# A computational notebook on a minibinder for a Cellvibrio META domain

An arginine on a strand was the most distinctive residue of this site, because the starting binder met it with both greasy and acidic side chains. It belonged to the target, a META domain-containing protein from an unclassified Cellvibrio. Three more arginines lay in the same patch, along with a methionine, several glycines and a run of strand backbone. The binder was a minibinder of 75 residues.

Target sequence: MKYKLAILVLSAATGFGCSPKEPTATDTAATTSVAASVAASATLTSTESTSSAASENASVSLMNTYWKLVGLNGKDVVVIDQQREPHIVFGEDNRVSGSDGCNRFMGGYQLTDTAVTFSQMAGTRMACMEGGEQAQAFTDGLSQVSHYQLQGEYLDLKDNTDKVFARFIAVALP

Starting binder sequence: PFFRELGLPKDAVAFLENFHGIDLGIQTEGESDREIAIALLKQARKFVKKVKNREEREFIQDLIAFYEQFLKENP

Computed backbone of the complex, before any changes:
């Protein structure tokens, strides 16, 4: 057994009251097209466009996005030919994974609002031909991250002084 | 430590079991690194087929490759 769910308790409760009617009979036709669904549905599903994503146009979800590392400690990141692209993905079950450009890694993370912390990081340390200092700076420096900021298609991981430790750009996956 | 290097086979066994909440059924106490690596490869090749997340599968595939090389270098 993995772990308990948030008690979404759902309070499902809800919905009901708002439709002043579930008119009974004839409403069959109306009900199907108008009453219940409309109040809730039309709003939202209509395209979700406004789902957070829309207003920022590049408001990309933190979760399940391929975040390509482009900045580290104020320097541009070098992607070395014939080596892995440095990146990070925030997955399900508080699991994070990626590559430092050389080796793959996995670990855990916790999120609350804009706070993020990493823990239980692990990976192999196969020899790198190039970029080992950058790779180690990336994975070791995750220990100092305390929060993040999404802006457009960019993700910044920041330390407790609000200094940007690492910057990523979202890459669309097929 | 914040970042654990998975060099010894027993460390990789412990990480996979803890991280995924599984029991690989591998005896590590009293076994050589070679014996643990052999058992780890056997179980990891089965487990990776059950992992849905692509990044996690690729990590496990990298572990498999790493310990395959380990066994070649330590016959």
């Amino acid at each position: 057994m993995k772990y308990k769910l948030a008690i979404l308790v759902l309070s499902a409760a809800t919905g009901f009251g708002c439709s002043p009617k579930e008119p009974t009979a004839t409403d069959t036709a109306a009900t199907t097209s108008v009453a219940a669904s409309v109040a809730a549905s039309a709003t939202l599903t209509s395209t979700e466009s406004t789902s957070s994503a829309a207003s920022e146009n590049a408001s990309v979800s933190l979760m399940n996005t391929y975040w390509k590392l482009v900045g580290l400690n104020g320097k541009d990141v070098v992607v070395i030919d014939q080596q892995r692209e440095p990146h990070i993905v925030f997955g399900e079950d508080n699991r994070v994974s990626g590559s430092d450009g050389c080796n793959r890694f996995m670990g855990g993370y916790q999120l609350t609002d804009t706070a993020v912390t990493f823990s239980q990081m692990a990976g192999t340390r196969m020899a790198c031909m190039e970029g080992g200092e950058q790779a180690q700076a990336f994975t070791d420096g995750l220990s100092q991250v305390s929060h993040y900021q999404l802006q457009g298609e960019y993700l910044d991981l920041k330390d407790n002084t609000d200094k940007v430790f690492a910057r990523f750009i979202a890459v669309a996956l097929p | 430590p914040f970042f654990r290097e998975l060099g010894l086979p027993k460390d990789a066994v412990a990480f996979l079991e803890n991280f995924h909440g599984i029991d690989l059924g591998i005896q590590t106490e009293g076994e050589s690194d070679r014996e643990i690596a052999i058992a780890l490869l056997k179980q990891a090749r089965k487990f990776v087929k059950k992992v849905k997340n692509r990044e996690e599968r690729e990590f496990i595939q990298d572990l498999i490759a790493f310990y395959e090389q380990f066994l070649k270098e330590n016959p």

The arginine was the target's R95. In the starting model, the binder's E56 formed a salt bridge with it, while F19 packed against it and gave it a backbone hydrogen bond. The binder's E58 and D62 formed salt bridges with the target's R104, and D62 also paired with R84. At the other end of the interface, the binder's first strand ran along the target's M121 and G123, joined to them backbone to backbone. The binder's F2, F3, L6, F15 and F59 covered the less polar surface around F105, M106, F118 and A122.

Structures and outcomes alike were computed, not measured: the effects described here are likely, but nobody has verified them. Each variant was built on the working design, meaning the best one so far, and replaced it only if its predicted binding was better.

## Strand 1 and the start of helix 3

The first variant carried R4G, in the binder's strand 1. Here R4G was predicted to keep binding steady, and the working design stayed as it was. R4 had met the target only through its backbone, hydrogen-bonded to the backbones of the target's M121 and G123. G4 kept both bonds. The arginine side chain had made no listed contact of its own, which probably explains why removing it cost so little.

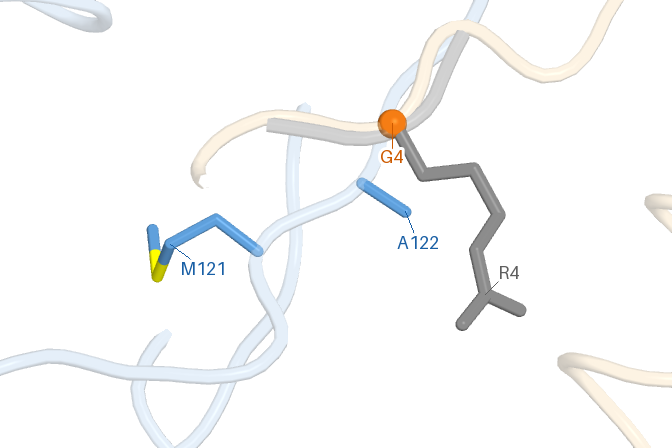
Close-up of R4G with the target's M121 and A122, showing the old side chain in gray, the new one in orange and the target's residues in blue. Each close-up shows one of several predicted models, with close polar atoms joined by dashes; a bond that most other predictions lack is treated as absent in the text.

The next variant carried E55V, in helix 3. The effect of E55V on predicted binding, judged against the working design, was a reduction, so E55 was kept. E55 had hydrogen-bonded to the target's H87 and packed on H87 and V89. V55 lost those contacts and packed on the target's S97 and M106 instead. Valine cannot form a side-chain hydrogen bond, so the lost bond to H87 may have contributed.

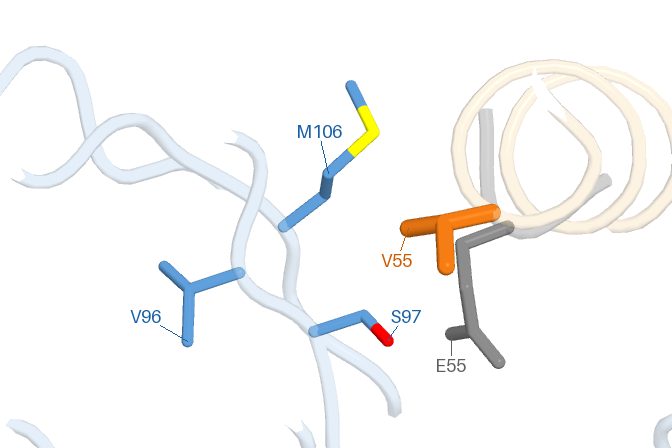
Close-up of E55V with the target's V96, S97 and M106, the old binder laid onto the new pose.

The same position was then changed to proline, as E55P. Consequence of E55P: preserved binding, as far as the model could tell, and the substitution was not carried forward. P55 also gave up the contacts with H87 and V89, and it only grazed the target's S97 and M106. The whole pose shifted, however. The binder's E5 gained a salt bridge with the target's R125, and F59 and L63 both came to pack on T124. In exchange, F3 lost its packing on R125, L6 its packing on G123, and F66 its packing on T124. The gains elsewhere may have offset the local loss. The contacts at position 55 alone did not explain why proline was tolerated and valine was not.

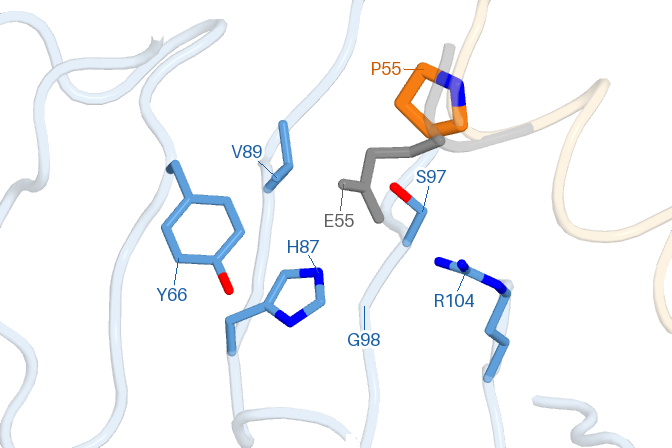
Close-up of E55P with the target's Y66, H87, V89, S97, G98 and R104.

## Helix 1 at R95, and the loop at G123

Attention moved to helix 1 with H20Y. Once the H20Y variant was considered, binding of the binder to the target was expected to increase relative to the working design, and Y20 was carried forward. H20 had made only slight contact with the target's R95 and M106, whereas Y20 packed on both. A tyrosine is larger than a histidine, and its aromatic ring can lie against an arginine as well as a methionine, which plausibly suited this spot. The gain came even though the binder's E55 no longer packed on H87.

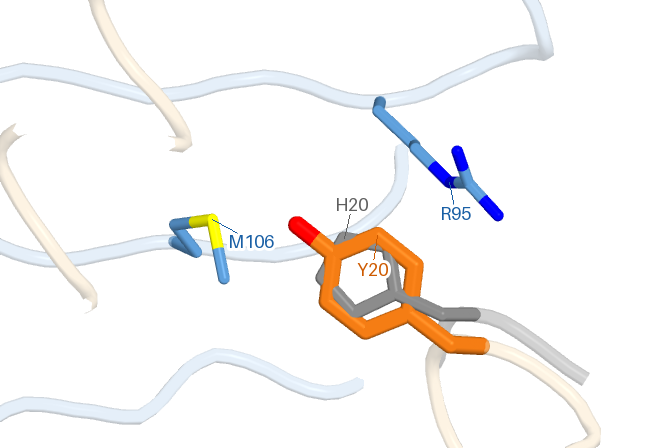
Close-up of H20Y with the target's R95 and M106.

The following variant carried L6A, in the loop after strand 1. The interface with the target after L6A was predicted to be far less stable, a large drop, and L6 was retained. L6 had packed on the target's A122 and G123 while its backbone hydrogen-bonded to that of G123. A6 kept the backbone bond but lost the packing. The pose shifted too: the binder's F66 came away from T124 and M126, although E5 gained a salt bridge with R125. The small alanine probably left too little greasy surface here, though the shift in pose makes the size of the effect hard to assign to this one contact.

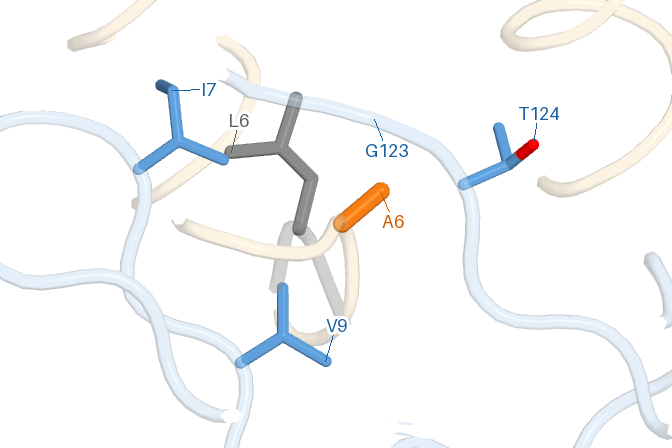
Close-up of L6A with the target's I7, V9, G123 and T124, the old binder laid onto the new pose.

Position 20 was then revisited with Y20R. Here Y20R was predicted to lower binding, and Y20 stayed. The tyrosine had packed on the target's R95 and M106. R20 still packed on R95 but no longer on M106, and it brought a second positive charge close to the arginine. Repulsion between like charges is the likely reason, and renewed packing of the binder's E55 on H87 did not make up for it.

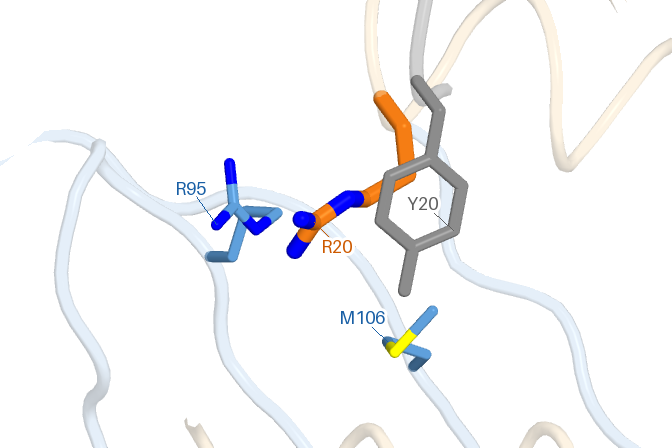
Close-up of Y20R with the target's R95 and M106.

## The far part of helix 3, and helix 1 again

The next variant carried F66L, further along helix 3. The effect of F66L on predicted binding, judged against the working design, was neutral, and F66 was kept for the time being. F66 had packed on the target's T124 and M126, and L66 touched both only lightly. The binder's E55 regained its packing on H87 in the same model. Trading one greasy side chain for a smaller one seemed to matter little here, perhaps because the original packing had contributed only modestly.

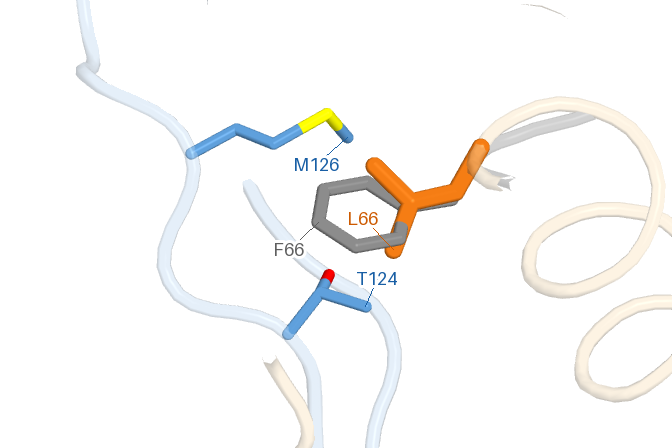
Close-up of F66L with the target's T124 and M126, the old binder laid onto the new pose.

In helix 1, the variant after that carried F19M. Consequence of F19M: strengthened binding, by prediction, and M19 joined Y20 in the working design. F19 had packed on the target's R95, M106 and G107. M19 kept all three contacts and added a hydrogen bond from its backbone to R95. Nearby, the binder's N18 formed a hydrogen bond with the target's Q120, and E55 again packed on H87. Methionine is greasy like phenylalanine but slimmer and more flexible, so it may have let the helix settle better. The model did not show which of the new contacts mattered most.

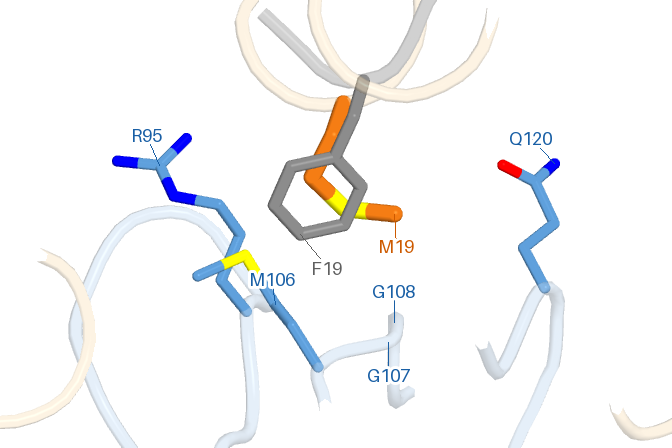
Close-up of F19M with the target's R95, M106, G107, G108 and Q120.

## Strand 1 and the target's T124 to M126

Position 4 came up again as R4I. Once the R4I variant was considered, binding of the binder to the target was expected to stay level with the working design, which was left unchanged. R4 and I4 made the same two backbone hydrogen bonds, with the target's M121 and G123, and neither side chain added a listed contact. As with glycine, the side chain itself appeared to count for little.

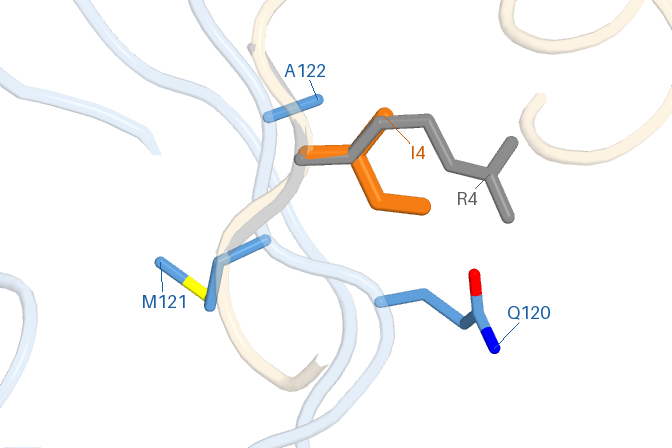
Close-up of R4I with the target's Q120, M121 and A122.

The next variant put a polar side chain at position 66, as F66Q. The interface with the target after F66Q was plausibly more stable, according to the model, and Q66 was carried forward with Y20 and M19. F66 had packed on the target's T124 and M126. Q66 gave up that packing, but its side chain hydrogen-bonded to the backbone of R125 and packed on R125. The binder's F59 came to pack on T124, while L6 lost its packing on G123. The new hydrogen bond is the likeliest reason for the gain, since leucine, which cannot make one from its side chain, had brought no improvement.

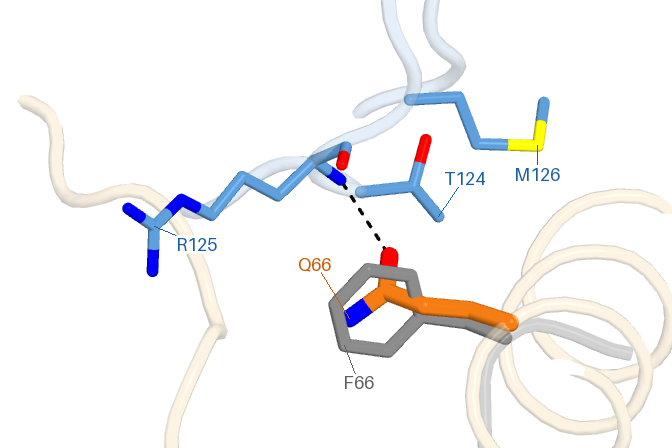
Close-up of F66Q with the target's T124, R125 and M126.

Another greasy residue was then placed on strand 1, as R4V. Here R4V was predicted to keep binding steady, and R4 remained. V4 held the same backbone hydrogen bonds to the target's M121 and G123 as the arginine had. Like the glycine and isoleucine before it, valine suggested that the backbone did the work at this position.

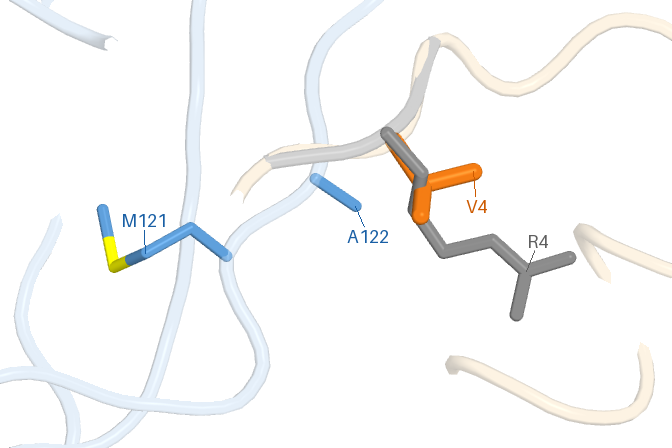
Close-up of R4V with the target's M121 and A122.

## The loop at A122 and G123

The loop was tested with a charged residue, L6E. The effect of L6E on predicted binding, judged against the working design, was a reduction, and L6 was kept. By this stage L6 packed on the target's A122 and held its backbone bond to G123, and E6 did both as well. The one listed loss lay elsewhere, where the binder's Q66 stopped packing on R125. The contact list therefore accounted for little of the result. One plausible reason is that a negative charge was poorly placed against the greasy A122.

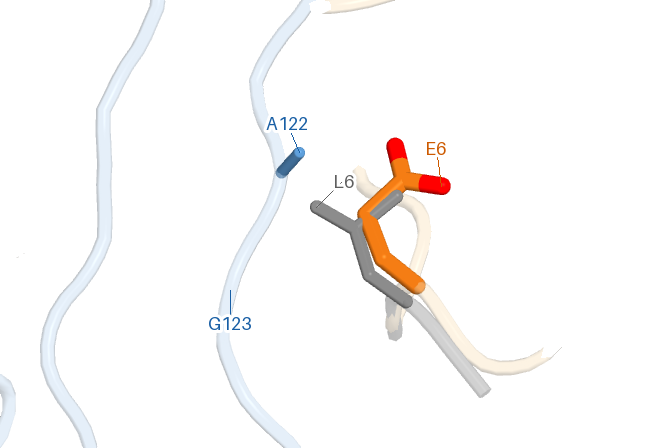
Close-up of L6E with the target's A122 and G123.

An uncharged polar residue followed at the same position, as L6Q. Consequence of L6Q: weakened binding, in the model's estimate, so leucine stayed once more. Q6 kept both the packing on the target's A122 and the backbone bond to G123, and no contact was listed as gained or lost. The contacts did not explain the drop. Since glutamine carries no charge, polarity alone may have been enough to make this position less favorable.

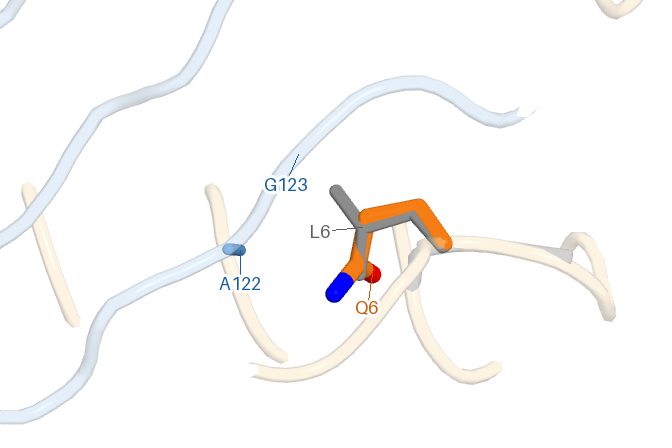
Close-up of L6Q with the target's A122 and G123.

## R104, the strand at M121, and R95

On helix 3, the next variant carried E58N. Once the E58N variant was considered, binding of the binder to the target was expected to stay level with the working design, and E58 was retained. E58 had packed on the target's R104 and formed a salt bridge with it. N58 has no charge, so it kept the packing and lost the salt bridge. The binder's E55 and D62 also formed salt bridges with R104 in the working design, and that shared charge may have covered the loss.

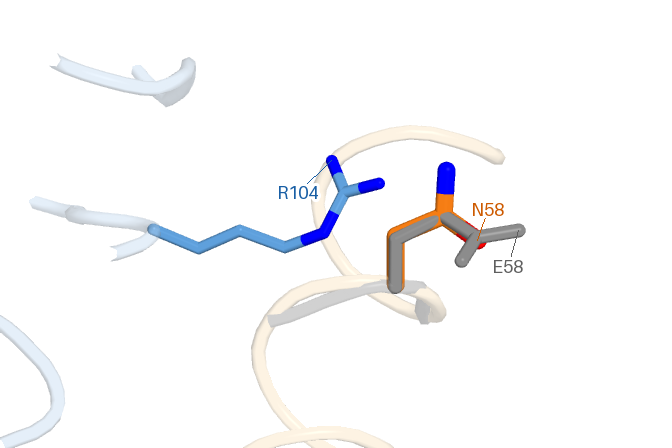
Close-up of E58N with the target's R104.

Strand 1 was then given a hydroxyl group, as F3Y. The interface with the target after F3Y was predicted to be about as stable as before, and F3 stayed. F3 had packed on the target's F105, M121, A122, G123 and T139. Y3 kept all of that and added a side-chain hydrogen bond to the backbone of G123. The extra bond brought no predicted gain, possibly because burying the polar hydroxyl offset it.

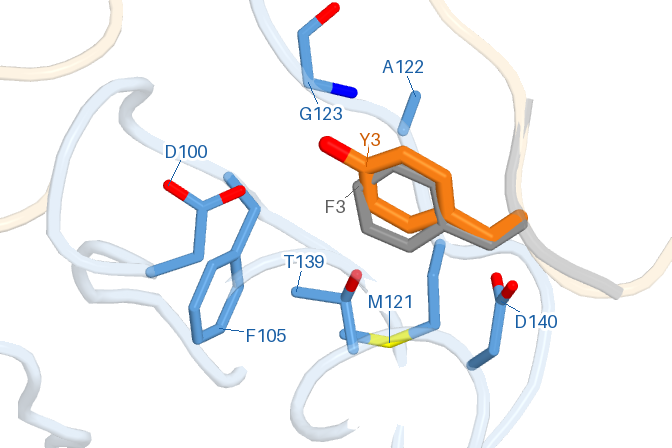
Close-up of F3Y with the target's D100, F105, M121, A122, G123, T139 and D140.

Helix 1 returned with Y20N. Here Y20N was predicted to lower binding, and Y20 was retained. The tyrosine had packed on the target's R95 and M106. N20 made only a faint contact with R95 and none with M106, and the binder's N18 lost its hydrogen bond to Q120. Asparagine is small and polar, so it probably could not replace the broad aromatic contact.

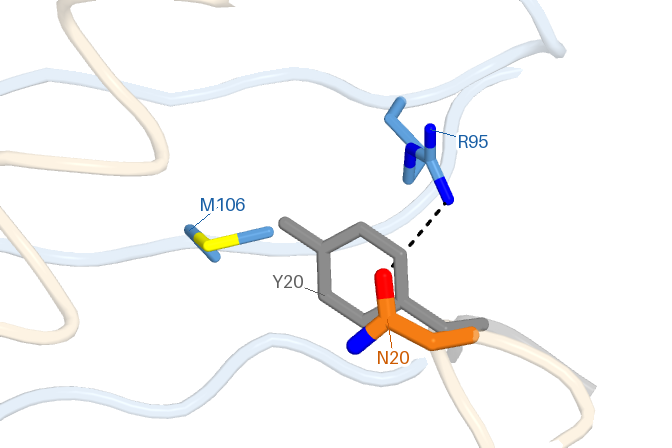
Close-up of Y20N with the target's R95 and M106.

The next variant trimmed the strand's phenylalanine, as F3A. The effect of F3A on predicted binding, judged against the working design, was neutral, and F3 was kept. A3 still packed on the target's M121 and T139 but lost F105, A122 and G123. The neighboring F2 changed partners: it gave up its backbone bond with M121, gained a backbone hydrogen bond to D140, and packed on D140. That rearrangement may have made up for the smaller side chain.

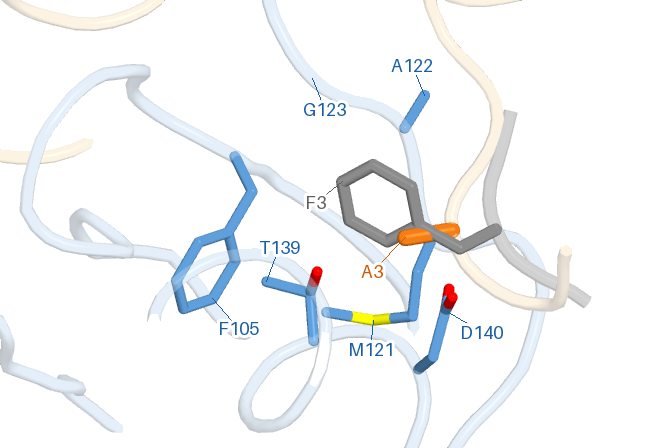
Close-up of F3A with the target's F105, M121, A122, G123, T139 and D140.

With no further variants to consider, the working design was the overall best. It carried H20Y/F19M/F66Q, and its predicted binding was far better than that of the starting binder.

Final binder sequence: PFFRELGLPKDAVAFLENMYGIDLGIQTEGESDREIAIALLKQARKFVKKVKNREEREFIQDLIAQYEQFLKENP

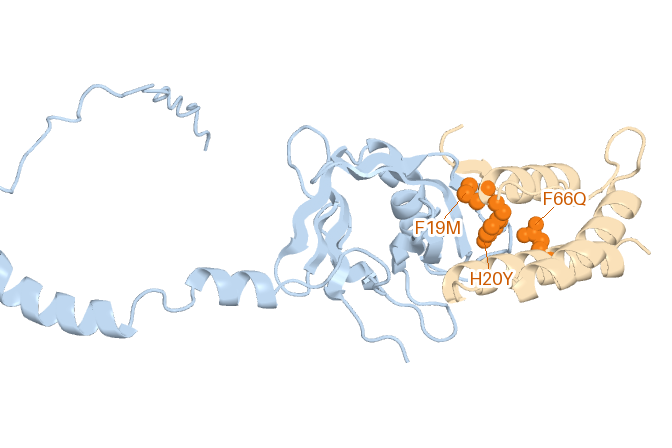
The whole final complex, with the target in pale blue, the binder in pale orange and the side chains that differ from the start shown as orange spheres.

## What this target wants from a binder

The predictions favored a binder that covers the target's R95 and M106 from helix 1. Position 20 called for a broad aromatic side chain: tyrosine was preferred to histidine, arginine and asparagine, so added positive charge and small polar residues are best avoided there. Position 19 favored methionine over phenylalanine, the only two residues compared.

In the loop, position 6 favored leucine against A122 and G123. Alanine, glutamate and glutamine were all predicted to weaken binding, alanine most of all, which argues for a side chain that is both greasy and large. At position 66, glutamine did best, probably through its bond to the backbone of R125, while phenylalanine and leucine were about equal.

Other positions were more forgiving. Position 4 accepted arginine, glycine, isoleucine and valine, provided that the backbone bonds to M121 and G123 remained. Position 3 tolerated phenylalanine, tyrosine and alanine, and position 58 tolerated the loss of its charge. Position 55 gave a mixed answer: valine was unfavorable and proline neutral, so glutamate remained a reasonable choice, but its contact with H87 cannot be called essential.

The target's arginines also invited acidic partners. In the final model, the binder's E5 paired with R125, E56 with R95, and D62 with R84 and R104. F2, F15 and F59 supplied greasy contacts. None of these six residues was varied, so their importance is inferred from the modelled contacts alone.